# Side-chain replacements in a minibinder against a PorT family protein

## Target and site

The target was a PorT family protein from Paraflavitalea, and the sequence used may represent one domain of it. The site lay across several β-strands and combined aliphatic and aromatic side chains with glycines, serines and some basic residues. The binder was a helical miniprotein of 66 residues.

Target sequence: MKKIFLMVLCAASFLAGQAQVKLGVKSGFNLANISGDVSNNDMKLSFHVGGFANIPLVDRFSLQPEFVFSRQGAKFDDEGDDTKLRLNYLNVPVLGQYNDPSGFYAETGPQFGFLINAKVKEDGRVHGVSSAYKSLDISWAFGAGYRVTNEASIGLRWNLGLTDVSDYAGKIRNSVLQIGVAYTLGTF

Starting binder: MAEEIIQAIIDLIDFLQVDEDEDPEEYKKYKKKYKKSAERLIKKLKKKDPLLAKIVQIHTNIVFSQ

Predicted starting complex, target first:
Amino acid sequence: MKKIFLMVLCAASFLAGQAQVKLGVKSGFNLANISGDVSNNDMKLSFHVGGFANIPLVDRFSLQPEFVFSRQGAKFDDEGDDTKLRLNYLNVPVLGQYNDPSGFYAETGPQFGFLINAKVKEDGRVHGVSSAYKSLDISWAFGAGYRVTNEASIGLRWNLGLTDVSDYAGKIRNSVLQIGVAYTLGTF
Amino acid sequence: MAEEIIQAIIDLIDFLQVDEDEDPEEYKKYKKKYKKSAERLIKKLKKKDPLLAKIVQIHTNIVFSQ
């Protein structure tokens, strides 16, 4: 994880060195769930943290690749027992953005998620279940936010899972609402 | 400021790789390391942007509640 994060920062810095690219970090909350062949599941509060490069295009448009650790999954309430599915991903969204002069922005684009591990937390115990889930998750992101200062923004993003992430006969997809902040570290 | 942010994120990533039930001693070590760097970042942010500092504090609290 740490080596991958640093490698991604290095790659983004190389790309930034060729243009007026903004490099930054982002962090926030996930309201994560799953849909499909599943029952008794409910939204789970978790978090994300990562980095981004913002690449200005023409006029008001920009391209924003990101590398984000994202804890996802769902809660299951079965007869008063709480079971939590924990799906840890490295997400690589590649978003196109429209940037209004007021500071508002809207964004959309594909997201490629790579499963780091999967665990089930039940009665205070944690069990690995990574073999039950596929390594690749493809989703589409839709978001909007506001650039509060030259460095800081707040945003809301919905990641709509498009592919089955189950390695069983049933089909499930991620659905994650993200609320967070982004902070620009520098322009290069 | 950028240095404190990056260090807090590195420490968070290290902490996230360790599970308390699987390795309690390493969990304590990385939790303490992340807590220290997060507190340093929050202190510095309070001087410059108190609202952002509060948001980072809330995020840190949620991370520890996981």

All structures and effects described here came from computational predictions assessed at the interface, and none was measured. Each step made one or more replacements in the template, meaning the best binder up to that point, and was compared with it.

## Binder helices 1 and 3 on the target strands

The first step was H59S in helix 3. Binder His59 had rested on target Ser27, Gly28 and Phe29, with hydrogen bonds to Ser27 and the Gly28 backbone. The replacement was predicted to loosen binding, and the template was kept. No reliable placement on the target was found for the variant. Serine can form hydrogen bonds, but it was probably too short to cover the surface that the ring had occupied.

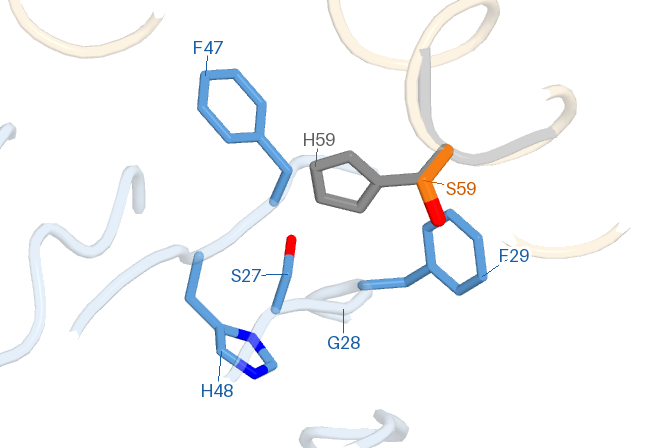
H59S, with the variant laid onto the template's pose near target Ser27, Gly28 and Phe29, showing the old side chain in gray, the new one in orange and target residues in blue. Throughout, dashed lines are the polar contacts of just the one model drawn; only those that persist from model to model count as bonds in the text.

I5L changed a helix 1 residue that had contacted target Val25, Tyr183 and Leu185. Predicted affinity matched that of the template, which stayed in place. Leu5 retained only Tyr183, while at the other end of the binder Gln66 gained a hydrogen bond to target Lys44. The exact shape of the hydrophobic side chain at position 5 appeared to matter little.

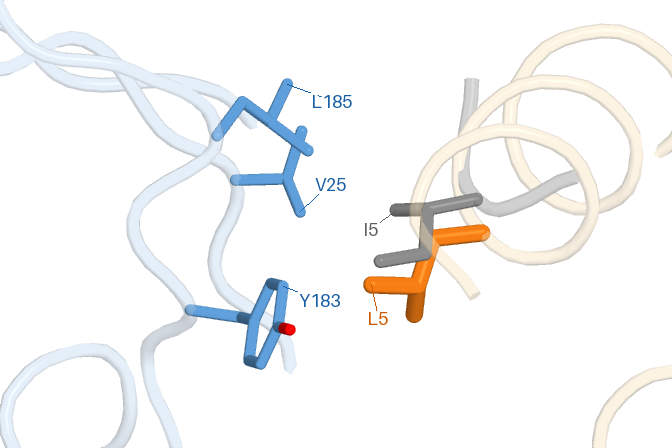
I5L beside target Val25, Tyr183 and Leu185.

Next came I9V+I58K+I62V. Binder Ile9 had touched target Phe5, Val25 and Val49, Ile58 had touched Phe29, and Ile62 had touched Phe29 and Leu45. In the model, the variant performed on par with the template, and it was not adopted. Val9 kept the same partners, Lys58 only grazed Phe29, and Val62 held Phe29 but lost Leu45. The lost isoleucine contacts may have contributed little, although the three effects could not be separated.

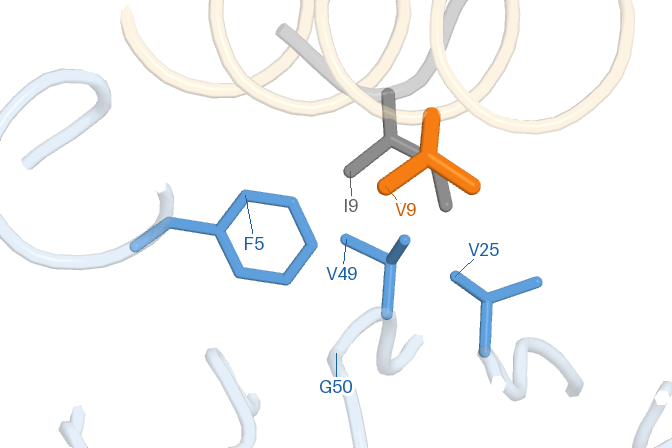
I9V near target Phe5, Val25 and Val49.

D14E lengthened a helix 1 side chain that had lain against target Lys2 and formed a salt bridge with it. Introducing it left the computed affinity unchanged, so Asp14 remained. Glu14 preserved the salt bridge, as expected from a side chain of the same charge. Binder Ile9 and Ile13 drew away from target Phe5 without evident net cost.

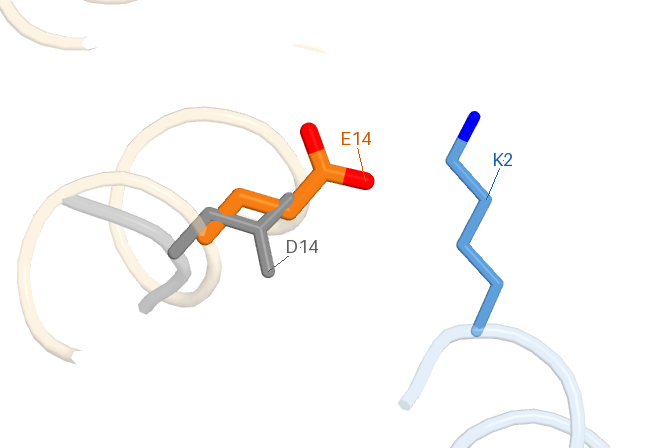
D14E next to target Lys2.

The following step combined M1L+I5Y+E22Q. Binder Met1 had contacted target Tyr183, Ile5 had contacted Val25, Tyr183 and Leu185, and Glu22 had only brushed Lys119. The variant's predicted affinity probably stayed level with the template's, and the replacements were dropped. Leu1 still met Tyr183, Tyr5 met Val25 and Tyr183, and Gln22 had no persistent partner. This end of helix 1 seemed to have room for an aromatic ring without clearly profiting from one.

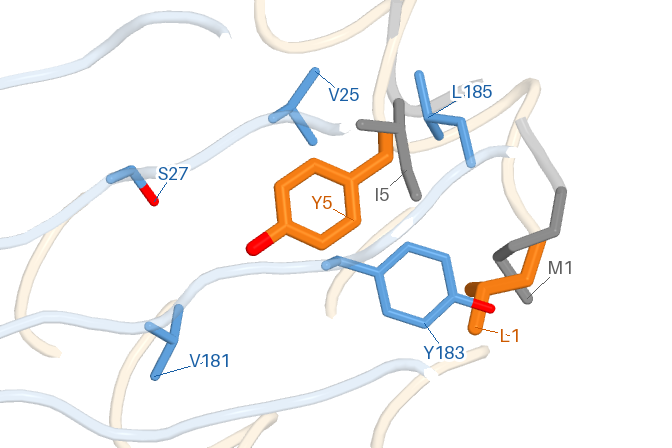
I5Y and M1L near target Val25, Tyr183 and Leu185.

## Binder positions 59, 9 and 2

H59F replaced the binder histidine that had hydrogen-bonded to target Ser27 and Gly28 and leaned on Phe29. The predictions made this likely a better binder, and it became the template. Phe59 gave up the hydrogen bonds, but it still covered Ser27, Gly28 and Phe29 and also reached Phe47. Because glycine has no side chain, it can leave a shallow hollow on a strand where a flat ring fits. Together with H59S, the result suggested that filling this space mattered more than polar bonding.

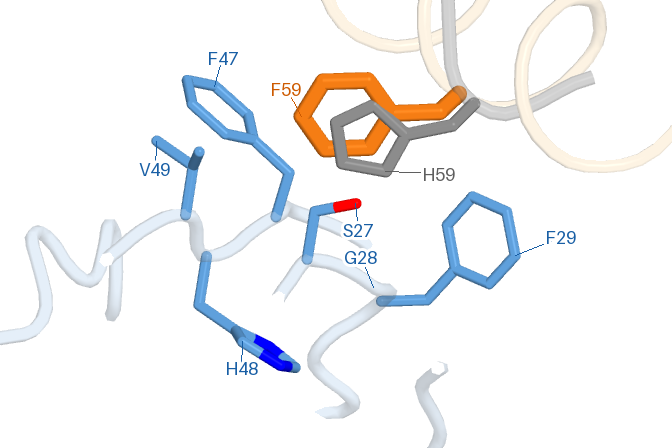
H59F among target Ser27, Gly28, Phe29 and Phe47.

I9P altered a helix 1 residue that now rested on target Val25 and Val49. It weakened the modelled binding and was discarded. Pro9 touched only Val49, and contacts also faded in helix 3, where binder Ile55 left target Val181, Ile58 left Phe29 and Phe59 left Ser27. Proline lacks the backbone amide hydrogen that a helix needs, so it may have distorted helix 1 and shifted the binder on the target.

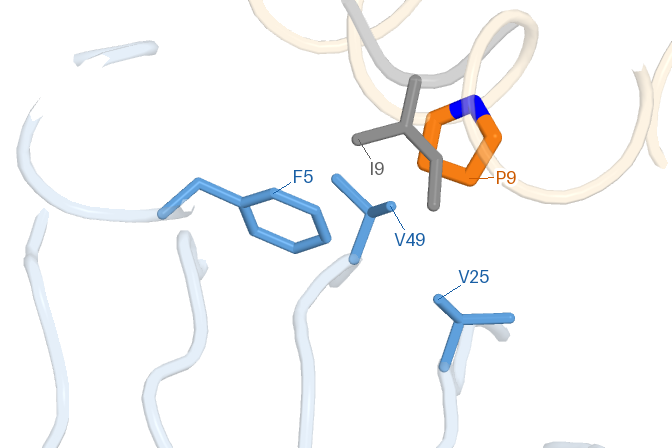
I9P near target Val25 and Val49.

I9A shortened the same isoleucine, the binder's contact with target Val25 and Val49. Computed affinity decreased relative to the template, which was retained. Ala9 made no lasting contact, and binder Ile55 again lost target Val181. Alanine suits a helix well, so the likelier cause was missing hydrophobic bulk. Valine, accepted earlier alongside other replacements, was apparently still large enough.

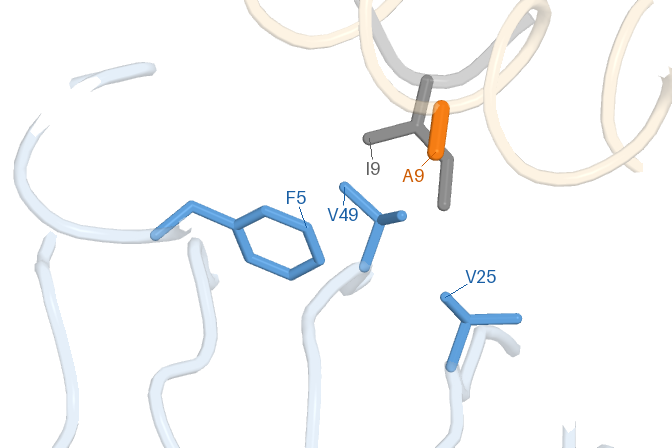
I9A with target Val25 and Val49.

A2L enlarged a residue at the start of helix 1 that had made only marginal contact with target Leu185. The variant was predicted to perform worse than the template and was set aside. Its position on the target could not be modelled with confidence. Crowding by the larger side chain was possible, but the contacts did not explain the result.

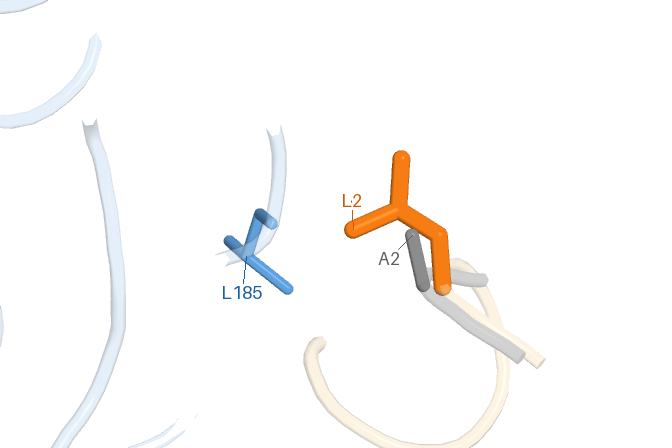
A2L near target Leu185.

F59L removed the binder ring that had spanned target Ser27, Gly28, Phe29 and Phe47. Introducing it lowered the predicted affinity, and Phe59 was kept. No dependable complex emerged. Leucine is hydrophobic, but it is branched and smaller than phenylalanine. Since histidine and phenylalanine had both supported a defined complex while serine and leucine had not, the position appeared to favor a planar ring.

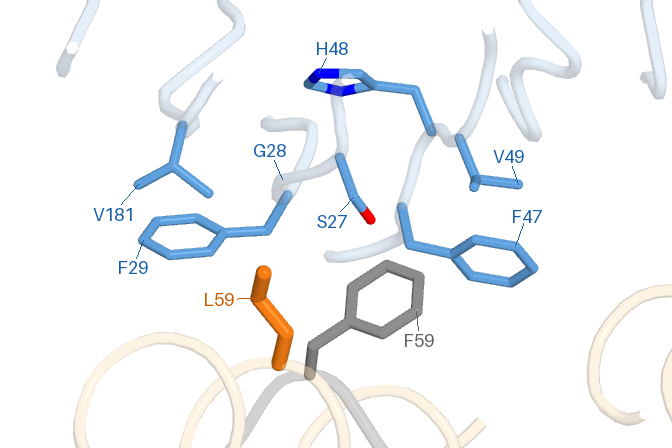
F59L at target Ser27, Gly28, Phe29 and Phe47.

## Helix 3 and the surface around target Phe29

I9V+I58M+I62F changed three binder isoleucines. Ile9 had contacted target Val25 and Val49, Ile58 had contacted Phe29, and Ile62 had contacted Phe29 and Leu45. The variant's predicted affinity probably rose far above the template's, and all three replacements were carried forward. Phe62 extended across Phe29, Leu45, Ser46 and Phe47, while binder Gln66 lost its contacts with Leu45 and Ser46. Val9 kept only Val25, and Met58 scarcely reached Phe29. A second ring against the target's phenylalanines was the most plausible source of the gain, but this step did not isolate it.

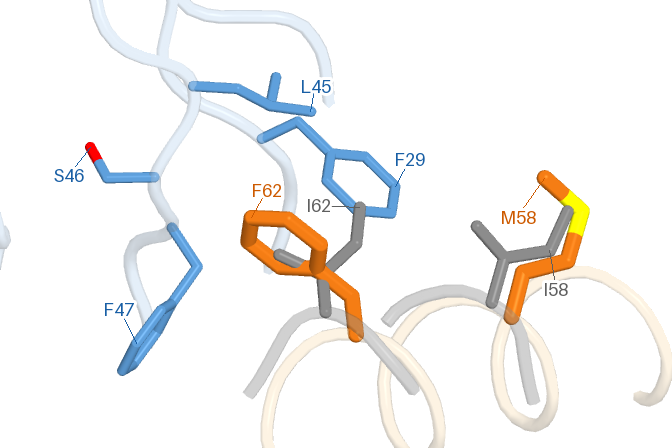
I62F and I58M near target Phe29, Leu45, Ser46 and Phe47.

In L12R+F59M+Q66Y, the outgoing binder residues were Leu12, which had touched target Val49, Phe59, which had covered Ser27 through Phe29 as well as Phe47, and Gln66, which had touched Phe47. The model rated this likely a much poorer binder, and the template stood. The variant had no convincing bound arrangement. Losing the ring at position 59 fitted the earlier pattern, and arginine would have brought a charge onto a nonpolar surface. The loss could not be assigned to any one replacement.

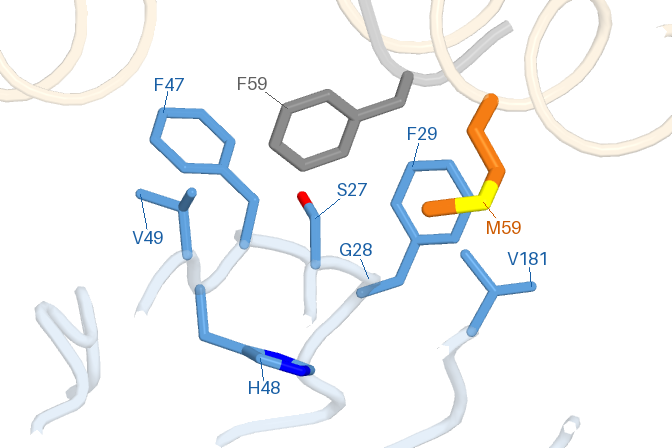
F59M near target Ser27, Gly28, Phe29 and Phe47.

F62W enlarged the binder ring that had lain against target Phe29, Leu45, Ser46 and Phe47. It was predicted to loosen binding greatly and was not kept. Again the binder could not be placed reliably. Tryptophan's fused rings were probably too large, or wrongly shaped, for a space that had accepted valine, isoleucine and phenylalanine.

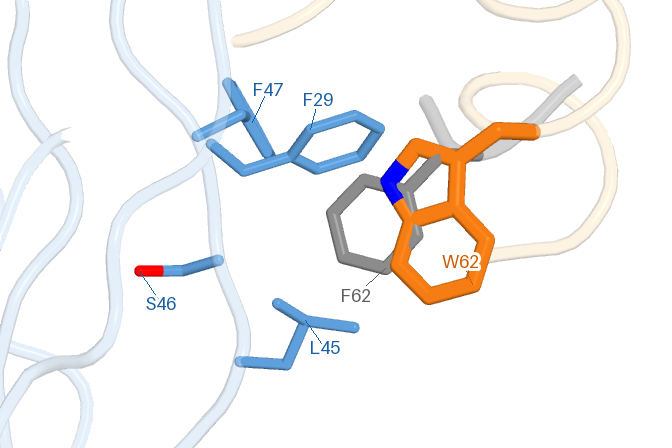
F62W beside target Phe29, Leu45, Ser46 and Phe47.

D14L+K28E+F62I involved binder Asp14 and the helix 2 residue Lys28, neither of which had a stable target contact in this template, together with Phe62, which had contacted target Phe29, Leu45, Ser46 and Phe47. Computed affinity fell sharply, and the template was unchanged. Leu14 and Glu28 also stayed clear of the target, while Ile62 kept only Phe29 and Leu45. Binder Gln66 regained Leu45 and Ser46 and reached Arg71, evidently without making up the loss. This supported a major role for Phe62, although indirect effects of the other two replacements could not be excluded.

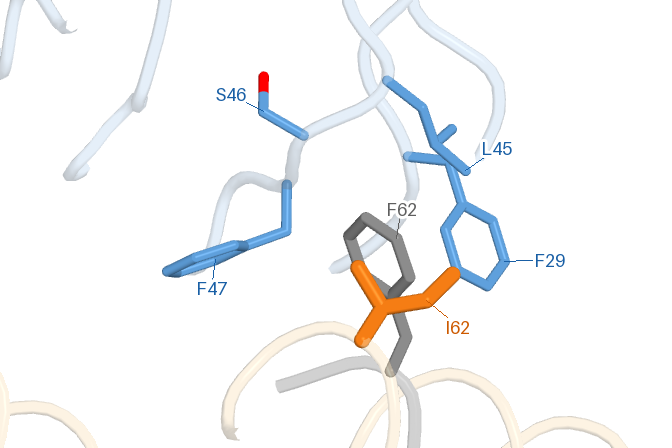
F62I with target Phe29, Leu45, Ser46 and Phe47.

I55W replaced a helix 3 residue whose only partner had been target Val181. In the predictions, the variant performed far better than the template and took its place. Trp55 spread over Gly28, Phe29, Gly180 and Val181 and formed a hydrogen bond to Ser27. Binder Met58 also settled against target Phe29, Phe59 reached His48, and Asp21 met Val126. The two target glycines probably left an open floor broad enough for the indole, whose ring NH could pair with the serine. Tryptophan thus had opposite predicted effects at positions two helical turns apart.

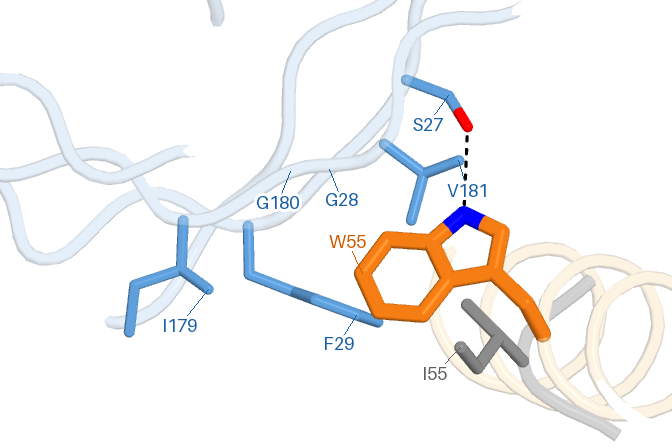
I55W near target Ser27, Gly28, Phe29, Gly180 and Val181.

## Helix 1 and the loop that follows it

I5M+I6M+I10M exchanged three helix 1 isoleucines for methionine. Ile5 had contacted target Val25, Tyr183 and Leu185, Ile6 had contacted Leu185, and Ile10 had no regular partner. Predicted affinity was unchanged, and the isoleucines were retained. Met5 kept the same partners, Met6 only skimmed Leu185, and Met10 stayed off the target, while binder Val9 picked up target Val49. Flexible hydrophobic side chains seemed to serve about as well here as branched ones.

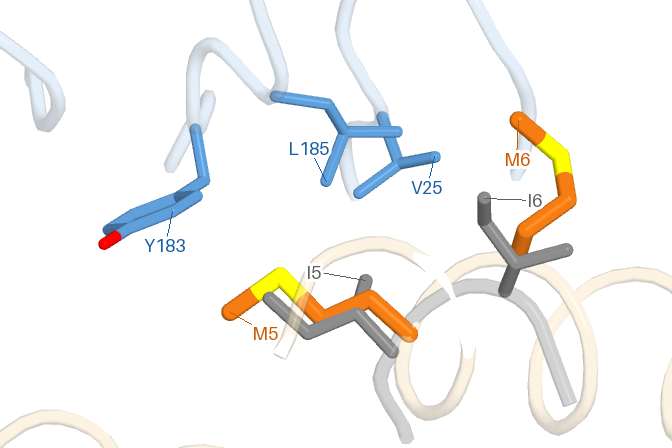
I5M and I6M near target Val25, Tyr183 and Leu185.

E20K reversed the charge of a binder loop residue that had no consistent contact with the target. The variant's modelled affinity probably stayed level with the template's, and Glu20 remained. Lys20 likewise found no partner, which would account for the lack of effect.

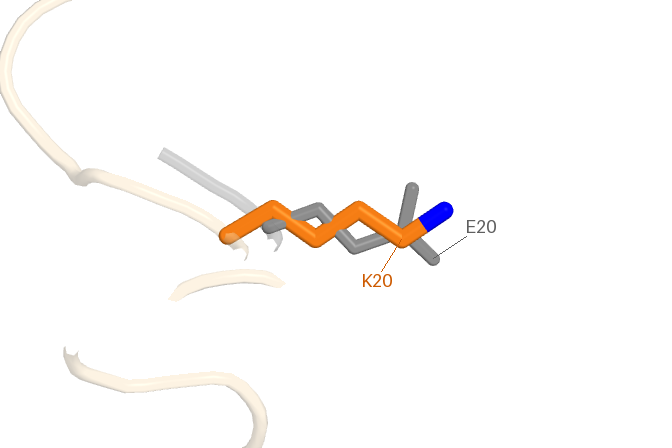
E20K, with no target residue close enough to be drawn.

In M1L+I5M+L16G, binder Met1 had lightly touched target Tyr183, Ile5 had contacted Val25, Tyr183 and Leu185, and Leu16 had rested on Phe47 and Phe69. The variant was predicted to be about on par with the template, which was kept. Leu1 lay against Tyr183 and Met5 retained the isoleucine's partners. Gly16 gave up the packing on both phenylalanines but made a backbone hydrogen bond to Arg71. Binder Val9 gained target Val49 and Gly50, and Leu12 gained Phe47, whereas the Asp19 salt bridge to target Lys119 and the Trp55 hydrogen bond to Ser27 disappeared. These gains and losses may have offset each other.

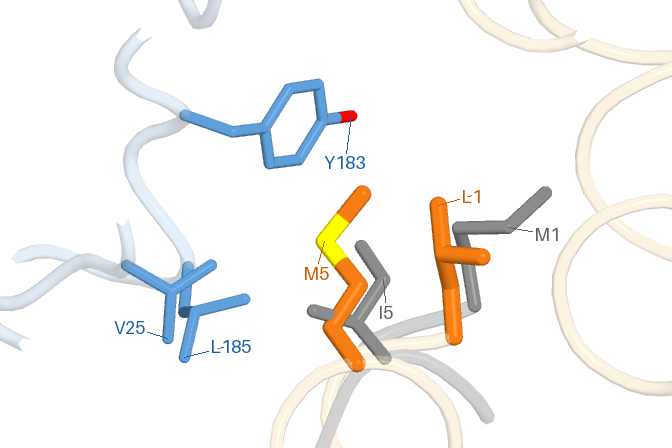
I5M and M1L beside target Val25, Tyr183 and Leu185.

## The resulting design

The best design overall carried I9V+I55W+I58M+H59F+I62F. It had a confidently modelled interface and was predicted to bind far better than the starting binder.

Final binder: MAEEIIQAVIDLIDFLQVDEDEDPEEYKKYKKKYKKSAERLIKKLKKKDPLLAKWVQMFTNFVFSQ

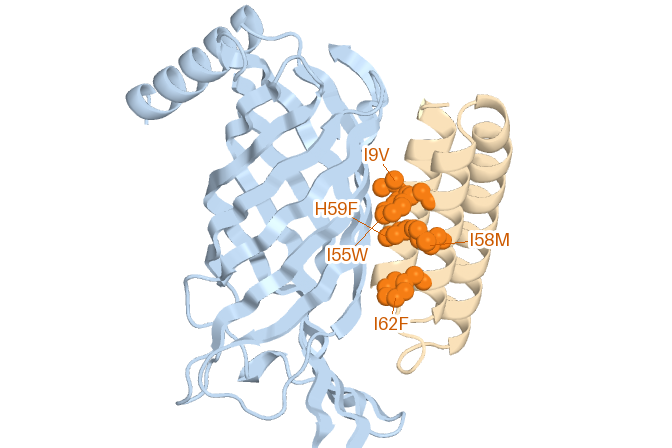
The whole final complex, with the target in pale blue, the binder in pale orange and the side chains that differ from the start as orange spheres.

## What the target wants from a binder

The predictions favored a row of aromatic rings along helix 3, each suited to its own part of the strands. Binder position 55 favored tryptophan, lying over target Gly28 and Gly180 and bonding to Ser27. Position 59 favored phenylalanine across target Ser27, Gly28, Phe29 and Phe47. Position 62 appeared best served by phenylalanine against target Phe29, Leu45, Ser46 and Phe47, although it was introduced only in combination.

Helix 1 supplied a more tolerant hydrophobic surface. Binder position 9 called for a side chain such as valine or isoleucine against target Val25, while position 5 accepted several large hydrophobic residues near Tyr183. Binder Leu12 and Leu16 covered target Val49, Phe47 and Phe69, though Leu16 could be lost in one combination without predicted cost. Binder Asp19 and Glu22 formed salt bridges with target Lys119 in the final model, but no step showed these to be essential.

The predictions argued against serine or leucine at binder position 59, tryptophan at 62, proline or alanine at 9, and leucine at 2. Arginine at 12, methionine at 59 and a return to isoleucine at 62 were also suspect, on the weaker evidence of combined replacements.